# Minibinder mutants against a Thiothrix ketosteroid isomerase homolog

Target, a ketosteroid isomerase homolog from Thiothrix: MMNSIEQTLYETLHGWYEAIHLHDLQTAADMLTPDFRIVEHTEILDKAELLARLEDGMAYGTQTSELVDFNAQSQGDFAWATLRNCEVWTPNDAEPPMDLEFVETVIFQYLDGRWLIAHYHATNTNPLPPPDTEA

Starting binder: MTDEEYEALSLAQKVARARARDRRKRRRIHREFRREFRAASPADQARVKRKYLGKLTQAFPARYAPPNILEAILNAPDEDEDEDEDEDE

Structure prediction before any mutation:
């Protein structure tokens, strides 16, 4: 059973993924801090760089997310969570959906009366194979 | 562009610049993949696919890459090489 602050943070992250699901880029952008950073795969992206990737991805399909094992703590105006994101990617074409799973760490910041997402790190539990390095 | 000039841009301007940069990087990776895959022996084709799937993950996070992206690249016309949208960066 989640406590009050943990439930609020869960709803914040869930709301962010729902904005992405609905292709609502403006709402997704408004839920990120101005200095937002993400670590994903082999890159570190700022807010604009992530939003550019989301917009490009929305041209090809739609994602849904189920957030499980959500655990969060807070101190002052900062909070942090760990979770598993069970994501389904559904292409615009008649191609089959793709199931993706990530483990994530998310950092939140309380700004101007609400919690925003300040930083997150996502690791794919079924990573793509690395580039071939064999001679 | 200087850090001060970049920071002065609106969010929409920053997003547009990032999209253009990503498009150029994506086009380059597509051309390189097609060239290398078409030149590869059948024994090397799986290796080349793994190499370029890795490179495309850097341009698209895996969660936003379309399924069968490599197949789509091979089936697309080479006209992508004729579209040059250079930016000052």

All structures and binding effects described here were predicted by computation, and none was measured.

## T57R

T57R had no predicted effect on binding. Thr57, in binder helix 3, had rested against the target's Leu128, whereas arginine found no lasting partner. Binder Leu53 also left Leu128, suggesting that this patch contributed little. The starting design remained the parent.

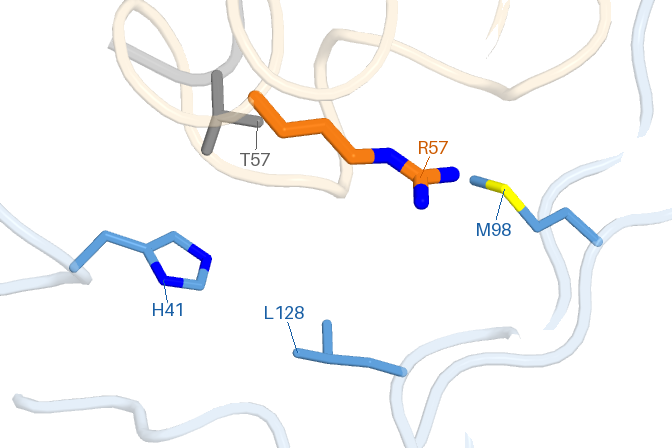
T57R near target His41, Met98 and Leu128, with the old side chain in gray, the new one in orange and target residues in blue. Dashes in these pictures mark polar contacts in a single prediction; the description keeps to bonds found in a majority of the models.

## R21K+R47H

R21K+R47H tied with the parent in predicted binding. Lysine in binder helix 2 lost Arg21's salt bridge to target Glu49, and histidine in helix 3 lost Arg47's marginal contact with target Asp132. Both contacts seemed dispensable, and the parent was kept.

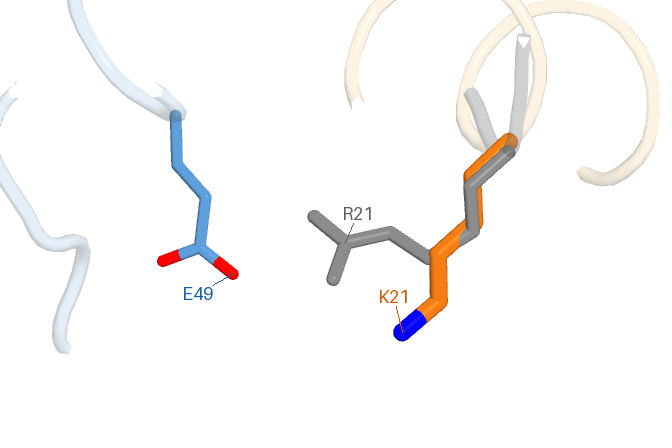
R21K beside target Glu49.

## R26K

R26K was affinity-neutral in the modelled complex and was not adopted. Lysine preserved the salt bridge from binder helix 2 to target Asp56, so either positive side chain appeared adequate.

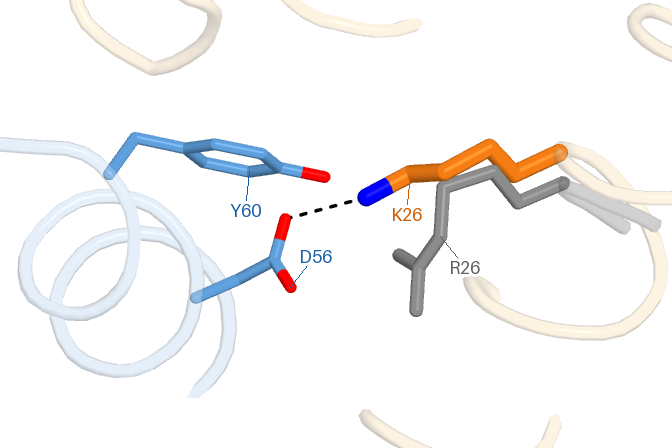
R26K with target Asp56 and Tyr60.

## L11Y+R50N

Introducing L11Y+R50N compromised predicted affinity, so the parent stayed. Leu11, in binder helix 2, had lain against target Lys47, Ala48 and Leu51. Tyrosine lost Leu51, as did binder Val15, perhaps because the ring fitted this hydrophobic patch poorly. Position 50 in helix 3 only grazed the target with either residue, but its share in the loss could not be separated.

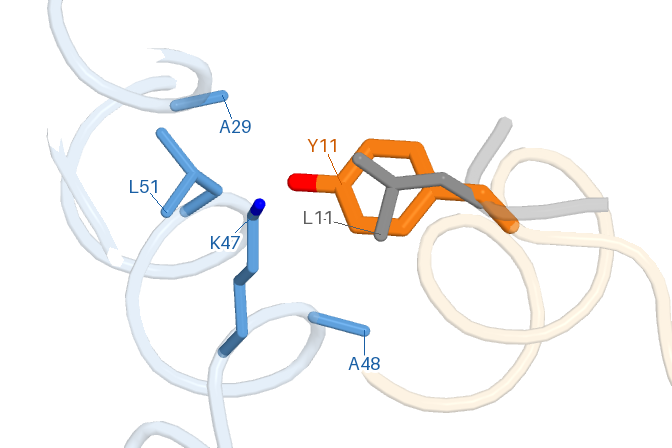
L11Y among target Ala29, Lys47, Ala48 and Leu51.

## A65M+I69M+L74F

According to the model, A65M+I69M+L74F increased binding, and this mutant became the parent. In binder helix 4, Met69 reached target Asp56 and Tyr60, where Ile69 had lacked a stable contact. Met65, in the preceding loop, lost alanine's faint contact with target Met98, and position 74 stayed clear of the target. Flexible methionine lying against an aromatic ring was a plausible source of the gain, but the binder also repositioned and no change was tested alone.

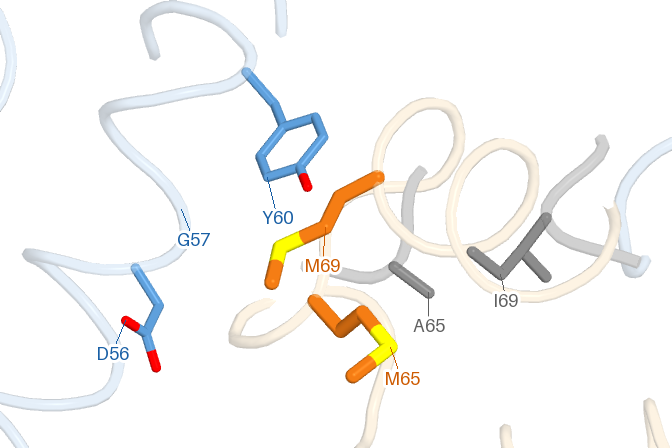
I69M and A65M with target Asp56, Gly57 and Tyr60, the old binder overlaid on the new pose.

## F60W

Next to the parent, F60W was predicted to bind better, and it was carried forward. Both rings, in the binder loop after helix 3, lay against target Arg53. The larger indole may have offered a better surface for the arginine's cationic group. Binder Gln58 also gained a backbone hydrogen bond to target His41, and binder Asn68 moved from target Pro91 to Tyr60.

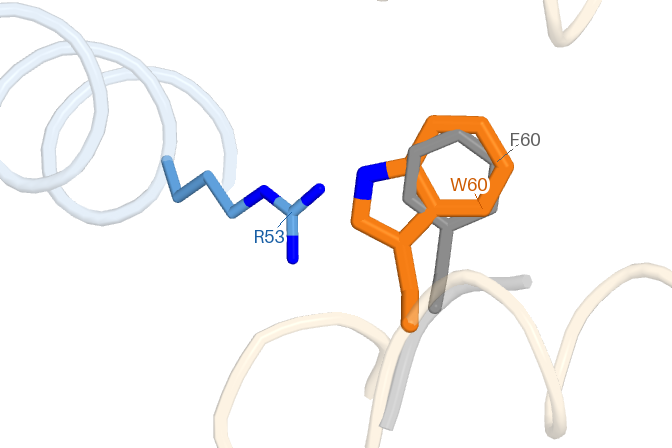
F60W beside target Arg53.

## R63L+M69L

R63L+M69L weakened predicted binding and was dropped. The binder's loop residue Arg63 had formed salt bridges with target Glu40, Glu87 and Glu104 and a hydrogen bond with Tyr17. Leucine contacted Glu40 and Tyr120 but could not balance the acidic cluster's charge, which probably hurt. Binder Leu69 still touched target Tyr60, though that change may also have contributed.

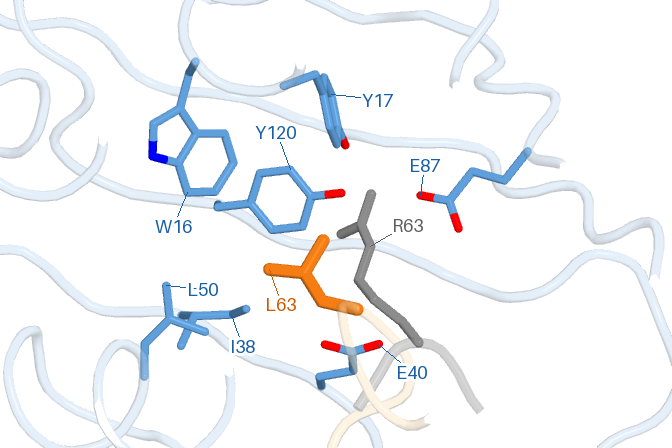
R63L among target residues including Tyr17, Glu40, Glu87 and Tyr120, the old binder overlaid on the new pose.

## M69Q

Comparing M69Q with the parent, the predicted advantage went to the parent, which was retained. Glutamine still met target Tyr60, but neighboring binder Asn68 lost its hold on that residue. A polar amide probably suited the ring less well than methionine's thioether.

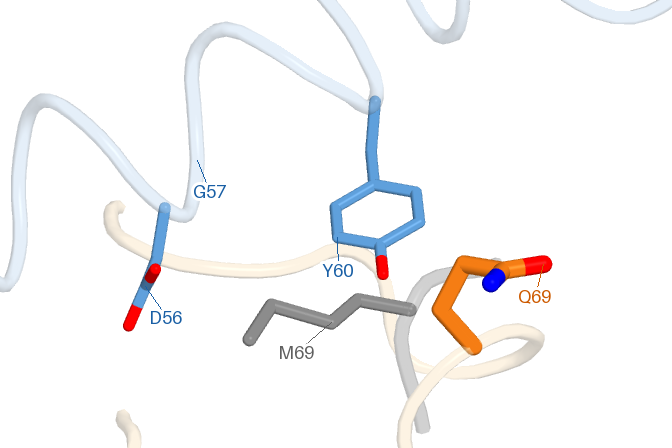
M69Q with target Asp56, Gly57 and Tyr60.

## L70F+E71H

L70F+E71H was affinity-reducing in the modelled complex and was discarded. In binder helix 4, Phe70 made fuller contact with target Pro131 than leucine had, while position 71 remained unengaged. The binder settled differently, however, pulling its Trp60 from target Arg53 and its Gln58 and Pro61 from target His41. Those losses may have outweighed the new contacts.

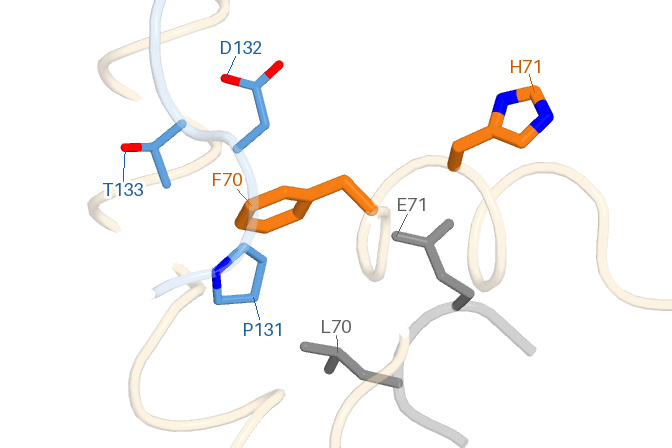
L70F and E71H near target Pro131, Asp132 and Thr133, the old binder overlaid on the new pose.

## K14R+Y64F+E71R

With K14R+Y64F+E71R, predicted affinity was conserved and the parent stood. Without its hydroxyl, the binder's loop residue 64 lost a hydrogen bond to target Glu40, and it also left Leu54, though the ring stayed against Glu40, Leu50 and Arg53. Binder Arg14 sat more closely on target Ala48 than lysine had, and binder Arg71 formed a new salt bridge with target Glu95. Gains and losses may have cancelled, or each may have been minor.

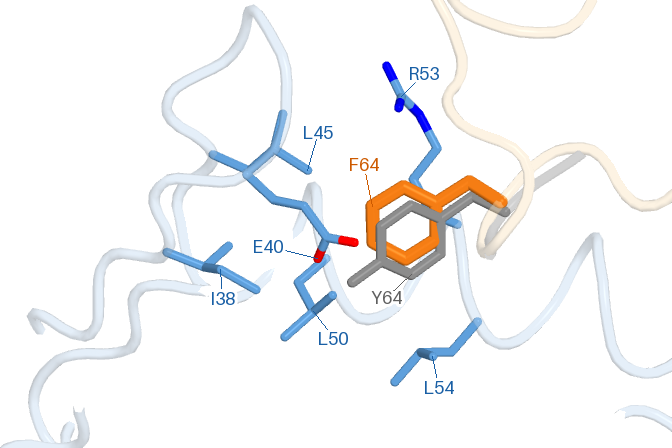
Y64F among target residues including Glu40, Leu50, Arg53 and Leu54.

## Q58E+I73F

In the model, Q58E+I73F increased binding, making this mutant the new parent. Glu58, at the end of binder helix 3, kept glutamine's backbone hydrogen bonds to target His41 and Thr42. Position 73 in helix 4 had no persistent target contact before or after. Binder Ala59 gained a backbone hydrogen bond to target Arg53, while binder Asp22 lost its salt bridge there. The contacts did not clearly explain the gain.

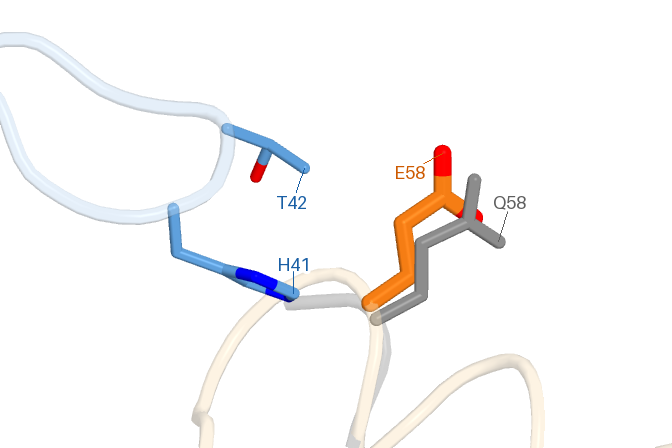
Q58E with target His41 and Thr42.

## K25E+A62R+P67Y

K25E+A62R+P67Y was expected to bind worse than the parent and was not kept. In the binder loop, Ala62 had touched target Met98, whereas arginine reached Leu128 instead. Tyr67, at the start of helix 4, kept proline's contact with Met98 and added the target's Pro129 to Pro131 stretch. Position 25 stayed out of contact. Despite the wider interface, losing a small residue and a rigid proline may have unsettled the loop.

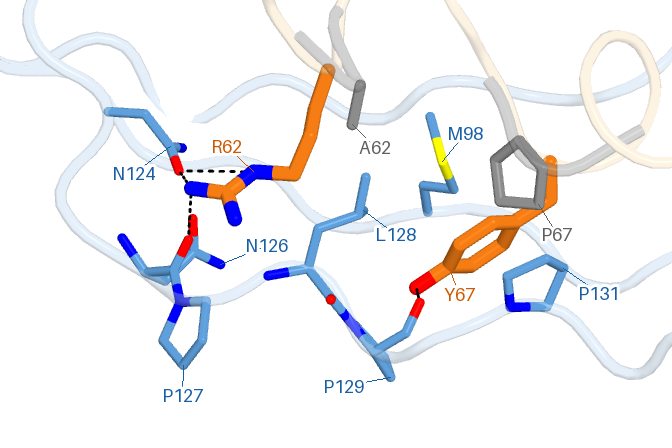
P67Y and A62R near target Met98, Leu128, Pro129 and Pro131.

## R50W+A62L+L70A

R50W+A62L+L70A weakened computed binding, leaving the parent in place. Binder Trp50 gained contact with target Pro130, and position 70 still only brushed Pro131. Binder Leu62 traded alanine's contact with target Met98 for Gly57, Tyr60 and Trp89. The binder moved, and its Thr57 and Glu58 lost their backbone hydrogen bonds to the target's His41 loop. As with arginine, extra bulk at 62 was a possible but unisolated cause.

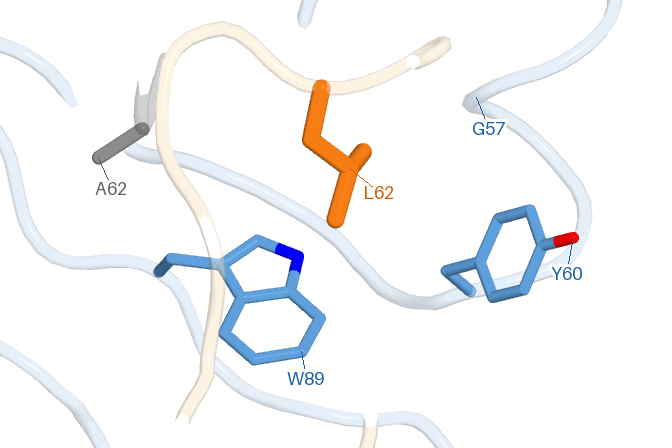
A62L with target Gly57, Tyr60 and Trp89, the old binder overlaid on the new pose.

## K49Q+R63K

Between K49Q+R63K and the parent, the prediction favored the parent, which was kept. Gln49, in binder helix 3, lost lysine's contact with target Thr133. Binder Lys63 retained salt bridges to target Glu87 and Glu104 but held Glu40 only through a backbone hydrogen bond. Its compact amine probably spanned the cluster less well than arginine's broad guanidinium, although K49Q may have shared in the loss.

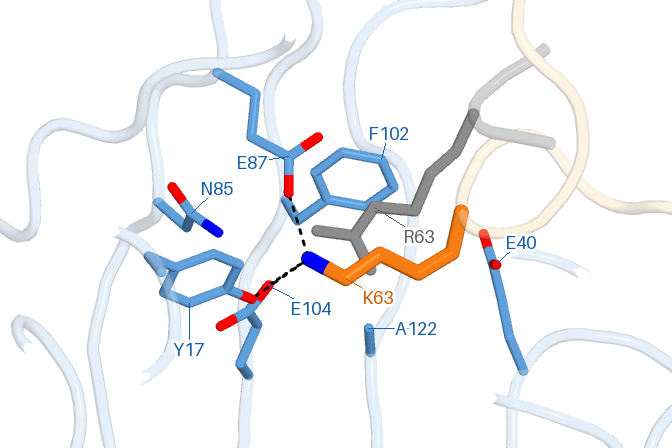
R63K among target residues including Glu40, Glu87, Phe102 and Glu104.

## P66I

P66I reduced affinity in the modelled complex and was set aside. Isoleucine kept the binder loop's contact with target Trp89 and added Met98. However, binder Ala62 left Met98, and binder Ala59 lost its backbone hydrogen bond to target Arg53. Proline's rigidity may have held the loop in its binding shape.

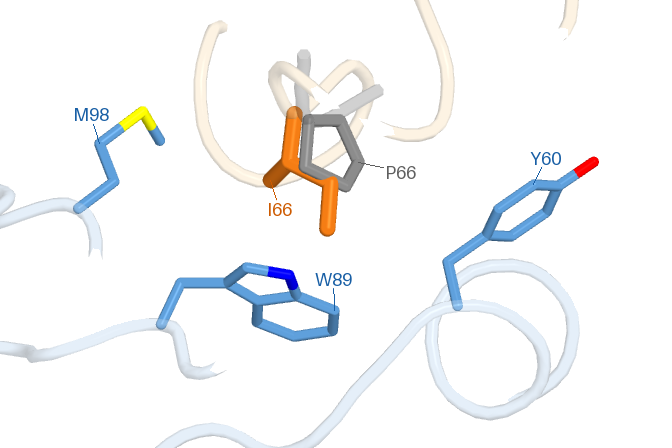
P66I with target Tyr60, Trp89 and Met98.

## E58Q+W60F+M69I

Introducing E58Q+W60F+M69I lowered predicted affinity, so the parent was unchanged. Each binder position returned to its starting residue yet kept its target partners: His41 and Thr42 for 58, Arg53 for 60, and Tyr60 for 69. Hydrogen bonds from binder Ala59 to target Arg53 and from binder Tyr64 to target Glu40 disappeared. The result agreed with the earlier gains without singling out one reversal.

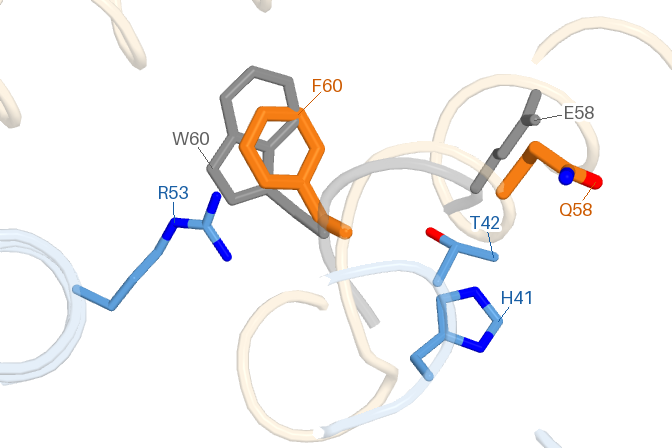
E58Q and W60F with target His41, Thr42 and Arg53.

## R63H

According to the model, R63H decreased binding, and it was not adopted. Histidine still touched target Phe102 and hydrogen-bonded to Glu40, but arginine's salt bridges were all gone. Histidine is shorter and mostly uncharged, and this lone change supported the inference that the acidic cluster needed a long, positive side chain.

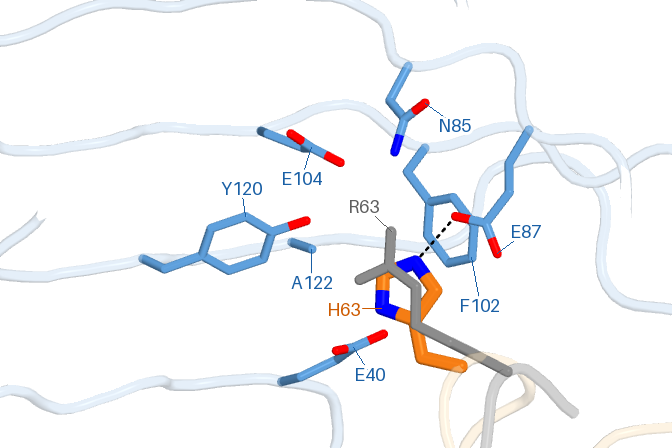
R63H among target residues including Glu40, Glu87, Phe102 and Glu104.

## R21K+D22R+M69S

Next to the parent, R21K+D22R+M69S was predicted to bind far worse and was dropped. Binder Lys21 again lost target Glu49, a loss tolerated earlier. Binder Arg22 replaced aspartate's repulsion from target Asp56 with a salt bridge, but brought positive charge close to target Arg53. Binder Arg26 lost Asp56, and binder Trp60 left Arg53. Ser69 was apparently too short to reach target Tyr60. Either D22R or M69S, or both, could have driven the drop.

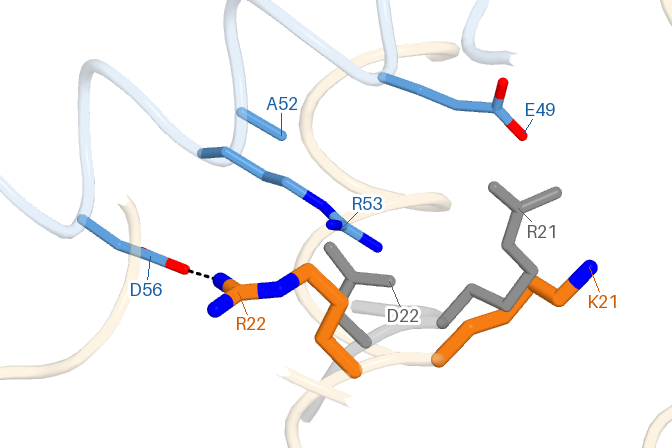
D22R and R21K with target Glu49, Ala52, Arg53 and Asp56.

## Final design and target preferences

The best design was the Q58E+I73F mutant, which differed from the start by Q58E+F60W+A65M+I69M+I73F+L74F. It was predicted to bind far better than the starting design, with a confidently modelled interface.

Final binder: MTDEEYEALSLAQKVARARARDRRKRRRIHREFRREFRAASPADQARVKRKYLGKLTEAWPARYMPPNMLEAFFNAPDEDEDEDEDEDE

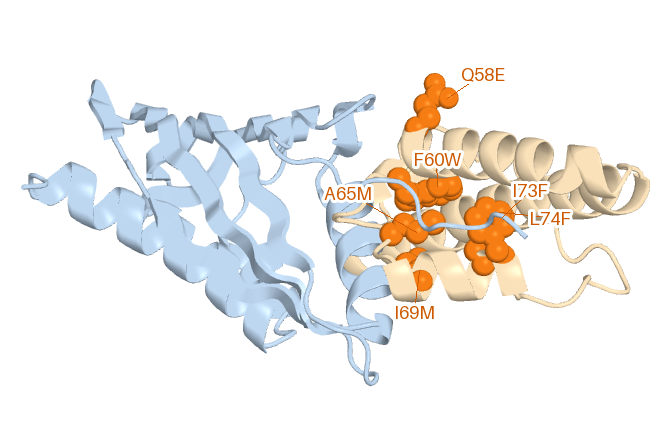
The final complex, with the target in pale blue, the binder in pale orange and side chains that differ from the start as orange spheres.

The predictions favored arginine at binder position 63 for the target's Glu40, Glu87 and Glu104 cluster, tryptophan at 60 against target Arg53, and methionine at 69 against target Tyr60. They also favored proline at 66 beside target Trp89. Backbone hydrogen bonds from binder positions 57 and 58 to the target's His41 loop were often disrupted in mutants predicted to be weaker.

Evidence from combined changes was less direct. It pointed to a small residue at binder position 62, proline at 67, and leucine at 11 against target Leu51. Lysine and arginine served equally at 26, opposite target Asp56.

The predictions argued against replacing Arg63 or putting a polar residue at 69 and, more tentatively, against bulk at 62 or positive charge at 22. Mutants that added aromatic contacts with the target's proline-rich tail were all predicted to bind worse, so preserving the binder loop's fit appeared more useful than enlarging the interface.